A tryptophan in a surface loop marked one edge of the site, which also took in a neighbouring helix and loops rich in polar side chains. The target was a protein from an unclassified Marinobacter, annotated as an N-methyl-D-aspartate receptor NMDAR2C subunit.

Target sequence: MLDLHYERWLALFPEAPKDLAANAYKRLRAHYAEPHRAYHNFQHIDACLRHLDSVRDQLTSFHVIEMAIWYHDVIYDTHKNDNEAQSANYAFETLAKLNISEENRNLVHKLIMATKHPSIPDSLEERYLLDIDLSILGTSSEIFDVYEKQIREEYQWVPEIIYKEGRSKVLQAFLDQPAIYHTEIFFRERETLARRNLERVIAEFDGGKFWSGG

Starting minibinder, 69 residues: MRRRRFSREELEEILEELEEYIEEMEEILEEDDDDDDDEDGPPSNFNWILLQALERQYDRHKRELEELQ

Folding the sequences together gives this model.
Amino acid sequence: MLDLHYERWLALFPEAPKDLAANAYKRLRAHYAEPHRAYHNFQHIDACLRHLDSVRDQLTSFHVIEMAIWYHDVIYDTHKNDNEAQSANYAFETLAKLNISEENRNLVHKLIMATKHPSIPDSLEERYLLDIDLSILGTSSEIFDVYEKQIREEYQWVPEIIYKEGRSKVLQAFLDQPAIYHTEIFFRERETLARRNLERVIAEFDGGKFWSGG
Amino acid sequence: MRRRRFSREELEEILEELEEYIEEMEEILEEDDDDDDDEDGPPSNFNWILLQALERQYDRHKRELEELQ
């Protein structure tokens, strides 16, 4: 059975022994299969890769961005505040074993660091990576509601009233920006839907202002 | 919607629980040695926002307890 994700993974590392690249792939997939990941699992990575493919003609650093996508959530724990830094460091060290140049490893590291929200992208690569990462915001209301439920599940340890207040502020911060999306393609396709989703969910959070202990 | 009033004992339990969450969140934020985002960037990360929400709830209930005295 052809595993197209595995084949595109191997194609990133022509200078690495195949057994090393295969083992790195298995470890990466195991991270994205961790049981606490309701949203930040391999489905998220697959969606990001599909979006990357859709803009291939816009990019000259395609494989650097692809490596960043593969690794950008490899470390994910909502009880930690440095997930992006740990993911960037993990990518830097692993890509060294796969014979990726230090220059490209530094670019991947910087790209992963840029995924810490909120962020303002500098480079074209950062603009596309951030828009790809946030593409979920500009989906149908049904898909967005599933996403919000999944994020709530990952933060289930946070009391409901506190979660609603904090999440509302995070979502409002996106609305306060002149544009959520930083590239023409994602802005045209997703900006209006994203703003509608965020406004609707913020309004739904208005009702939970009292501490309940429950 | 009007908020139901809590007894003194309920408020004391709420404040103790909030203190535990605040301590946990402060420990989480201490593990991040990086500086805050650039001054003109988007708002702070989600964990910092959660801490602010916890502190606001603590202050609200603390004031409510003081009004019962």

Binding was never measured; all structures and effects came from a structure prediction model. Below, residues numbered up to 69 are the binder's, and higher numbers are the target's.

The binder's first helix lay against that tryptophan, W157, and the loop bearing K80 and N81. A long, acidic loop led to its second helix, which ran along the target helix from I162 to V170. Each variant was made from the parent sequence, the best design so far, and only edits that improved the prediction were carried forward.

The edit P42K replaced a loop proline that had no lasting contact with the target. When evaluated, it neither helped nor hurt predicted binding. The lysine found no partner either, so its charge probably went unused.

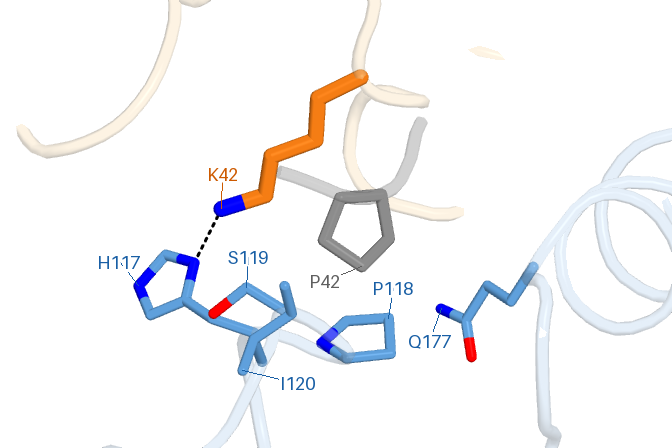
P42K, with the old side chain gray, the new one orange, and target residues including H117, P118 and Q177 blue. These views use one predicted model apiece and draw its polar contacts as dashes; the text follows the consensus of the predictions, so the two can differ.

In the first helix, M25F changed a methionine resting on W157. It strengthened predicted binding and entered the parent sequence. F25 met the same tryptophan, and its flat, rigid ring probably matched the indole better than a flexible chain had.

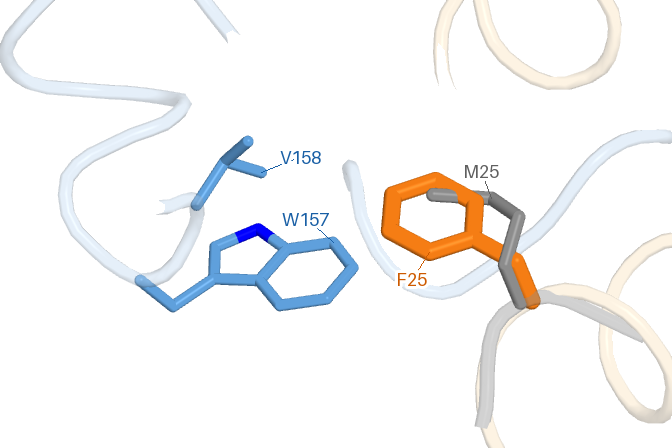
M25F beside target W157 and V158.

M1F altered the N-terminal methionine, which had no regular partner on the target. Computed affinity stayed about as it was. The phenylalanine likewise remained unengaged.

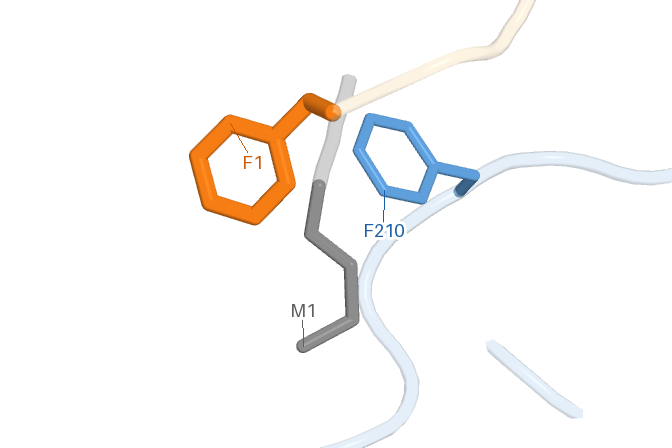
M1F with target F210.

F25W enlarged the ring that lay against W157. Judged against the parent sequence, this variant's modelled hold was far looser. W25 reached V158 as well as W157, but binder N47 lost its hydrogen bond to N81. The position apparently accommodated a single ring, whereas a double ring may have displaced nearby parts of the interface.

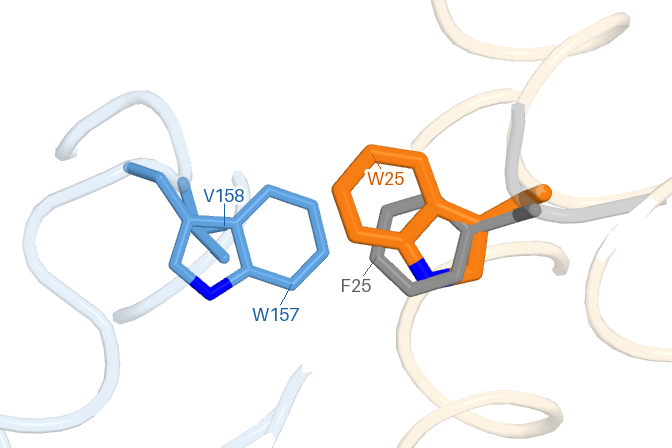
F25W beside target W157 and V158.

N45S+L54D changed a loop asparagine hydrogen-bonded to N81 and a second-helix leucine touching I162. Grafting the pair onto the parent sequence greatly loosened its predicted grip, and the binder could no longer be placed reliably. Serine may have been too short for the bond, or aspartate too polar for the isoleucine; the two effects were not separated.

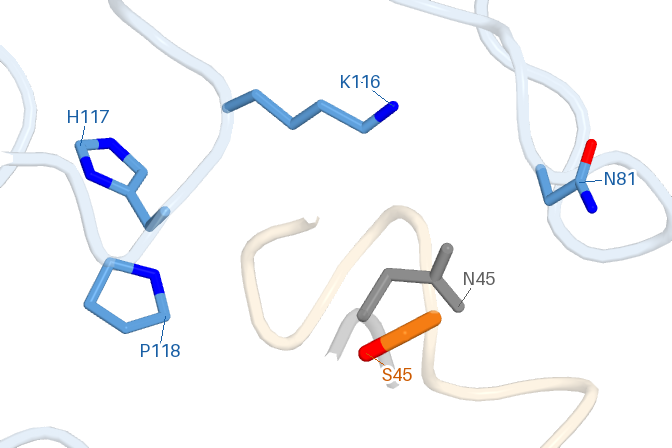
N45S with target N81, K116, H117 and P118.

R3N replaced an arginine near the N terminus that leaned on F210. Against the parent sequence, it likely tied on predicted binding. N3 kept no stable contact, suggesting that the arginine's had been worth little.

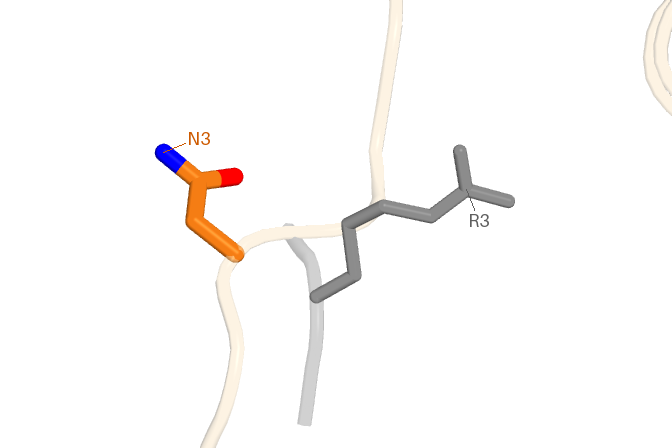
R3N, with the old binder overlaid on the new pose and no target residue near enough to draw.

E31Q+F46A edited both helices. E31 formed a salt bridge with K80 while lying near the like-charged D82, and F46 sat in a pocket lined by Y155, Y163, G166, R167 and V170. On evaluation, the pair badly hurt predicted binding, and no dependable arrangement of the complex emerged. Emptying the pocket was a plausible cause, although removing the salt bridge may have contributed.

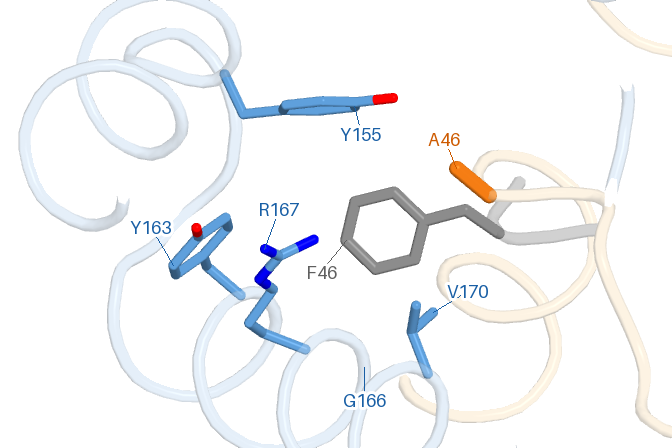
F46A among target Y155, Y163, G166, R167 and V170.

P43R exchanged a loop proline that rested on A173. It left modelled binding essentially unchanged. The arginine did not settle on the target, so the proline's contact seemed dispensable.

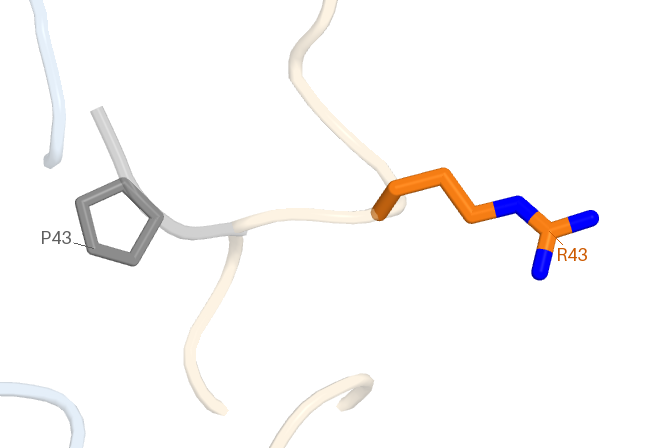
P43R, with the old binder superimposed on the new pose and no target residue within drawing range.

L18F+F46M changed a first-helix leucine touching W211 and the phenylalanine in the pocket. Predicted affinity fell sharply. F18 lay against I162 instead, and M46 kept the pocket contacts except G166. Binder I49 gained V170 and Q57 a hydrogen bond to E165, but the D32 salt bridge to K116, the N47 bond to N81 and the A53 contact with I162 disappeared. Methionine may have filled the pocket less well, or F18 may have shifted the helices.

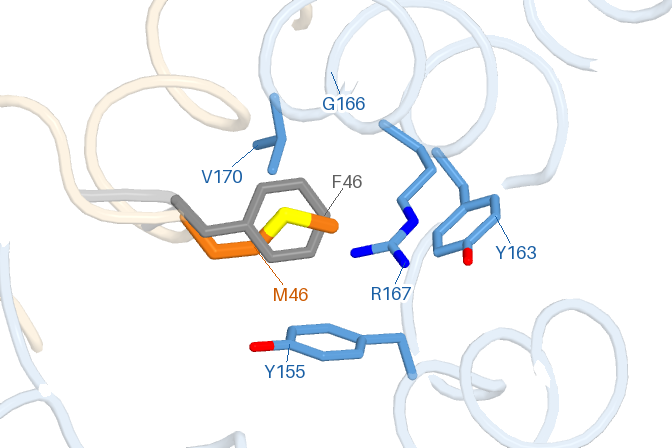
F46M among target Y155, Y163, G166, R167 and V170.

F46W put a larger ring in place of that pocket phenylalanine. Compared with the parent sequence, the variant's computed hold was looser. W46 retained the pocket contacts and added a hydrogen bond to Y155, yet binder L50 came away from Y155 and V158. The extra bulk probably cost more in neighbouring packing than the bond repaid.

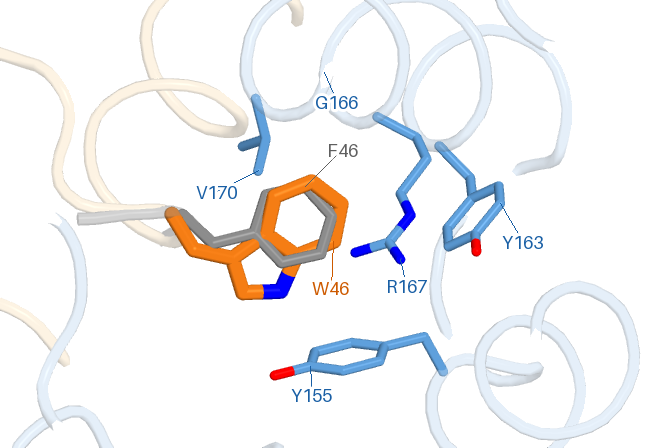
F46W among target Y155, Y163, G166, R167 and V170.

D33P+S44F lay in the long loop, where D33 had no consistent partner and S44 only grazed P118. Adding these edits improved the predicted grip, and both joined the parent sequence. F44 spread over P118, S119, A173, F174 and Q177, while P33 stayed free of the target. Elsewhere, I49 gained V170 and A53 lost I162. Covering this largely nonpolar patch was the likelier explanation, though proline may also have helped by stiffening the loop.

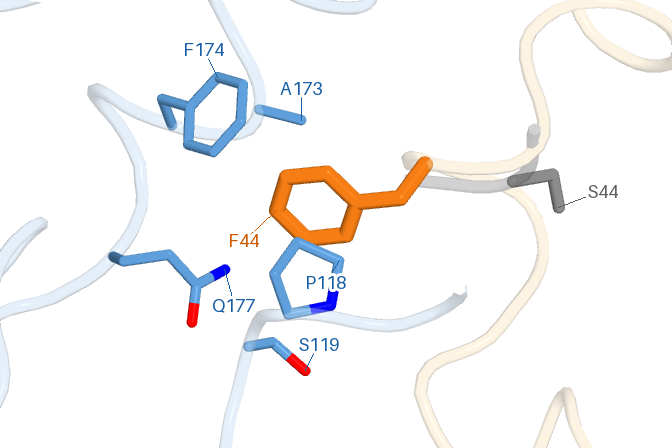
S44F with target P118, S119, A173, F174 and Q177, the old binder overlaid on the new pose.

M1F+P43R+I49T changed the unengaged terminus, a proline now just brushing V170 and A173, and a second-helix isoleucine lying on G166, K169 and V170. Against the parent sequence, the variant won on predicted binding, and all three edits were kept. F1 touched G213, R43 rested on A173, and T49 preserved the isoleucine's contacts while hydrogen-bonding to the G166 backbone. Binder Y21 also gained a hydrogen bond to the W157 backbone, and D35 a salt bridge to K116 and a hydrogen bond to H117. Since M1F and P43R had each been neutral, the threonine hydroxyl was a reasonable suspect, but I49T was never tested alone.

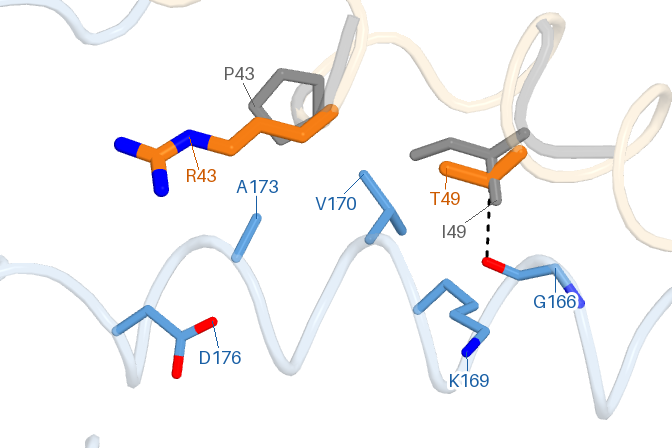
I49T and P43R with target G166, K169, V170, A173 and D176.

L18T+A53L+L54E surrounded I162, which L18 skimmed and both A53 and L54 touched; A53 also met E165. When evaluated, the combination severely hurt predicted binding, leaving the binder's position uncertain. As with L54D, an acid beside I162 may have been costly, but crowding by L53 or poorer helix packing around T18 could also have been responsible.

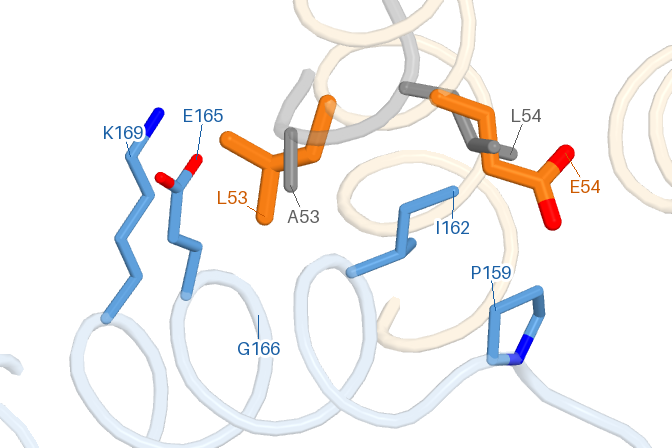
A53L and L54E near target P159, I162, E165, G166 and K169.

L50M replaced a second-helix leucine nestled against Y155, V158 and I162. Predicted binding was little changed. Methionine reached the same residues and seemed an adequate nonpolar substitute, although the Y21 backbone bond and the D35 salt bridge were lost.

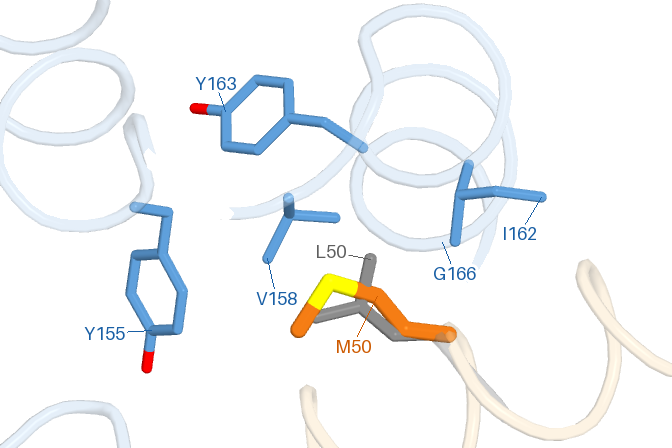
L50M with target residues including Y155, V158 and I162.

G41A added a methyl group to a loop glycine lacking any persistent target contact. Modelled affinity remained much the same. A41 only brushed H117, presumably too lightly to matter.

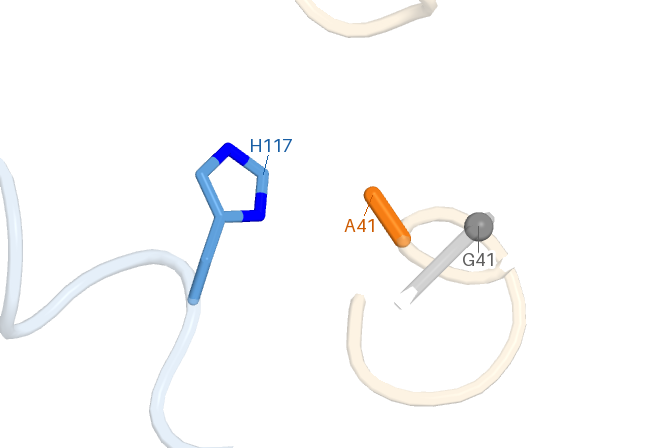
G41A beside target H117.

Y21W changed the first-helix tyrosine that lay on P159 and bonded to the W157 backbone. Relative to the parent sequence, the predicted hold was neither firmer nor looser. W21 touched W157, P159 and W211 without that bond, and binder E24 lost contact with W157. The gains and losses apparently cancelled.

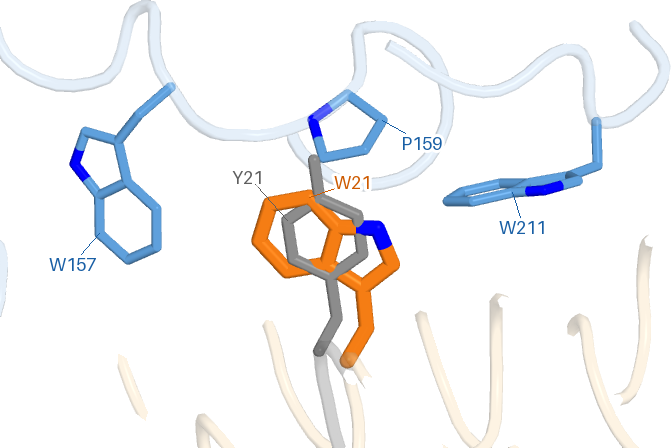
Y21W with target W157, P159 and W211.

R60Y replaced a second-helix arginine that did not steadily engage the target. It likely tied with the parent sequence on computed binding. Y60 found no partner either. The links from Y21 to the W157 backbone and from D35 to K116 and H117 vanished, for reasons the contacts did not explain.

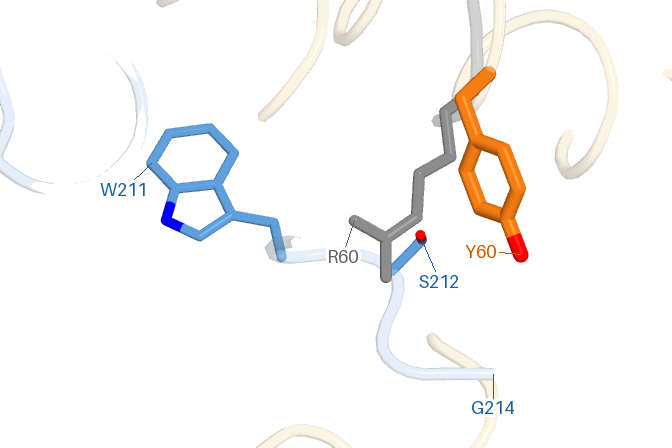
R60Y with target W211, S212 and G214.

The best design overall carried M1F+M25F+D33P+P43R+S44F+I49T. It was predicted to bind far better than the starting design, with a confidently modelled interface.

Final sequence: FRRRRFSREELEEILEELEEYIEEFEEILEEDPDDDDDEDGPRFNFNWTLLQALERQYDRHKRELEELQ

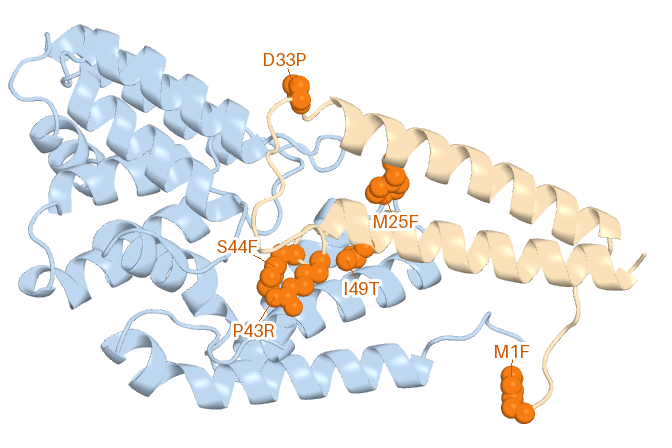
The final complex, with the target pale blue, the binder pale orange, and side chains that differ from the start as orange spheres.

The predictions favored phenylalanine at binder position 46, in the pocket between Y155 and V170, and at 25, against W157. They also favored variants with phenylalanine at 44, over P118 and F174, and threonine at 49, bonded to the G166 backbone, though both arrived with other edits. Nonpolar side chains suited the surface around I162, with leucine or methionine at 50 and leucine at 54. On the polar side, the best design retained acids at 31 and 32 for K80 and K116, and asparagines at 45 and 47 for N81. Single edits at 1, 3, 21, 41 to 43 and 60 made little difference. The predictions argued against tryptophan at 25 or 46 and, on evidence from combined edits only, against a smaller residue at 46 or an acid at 54.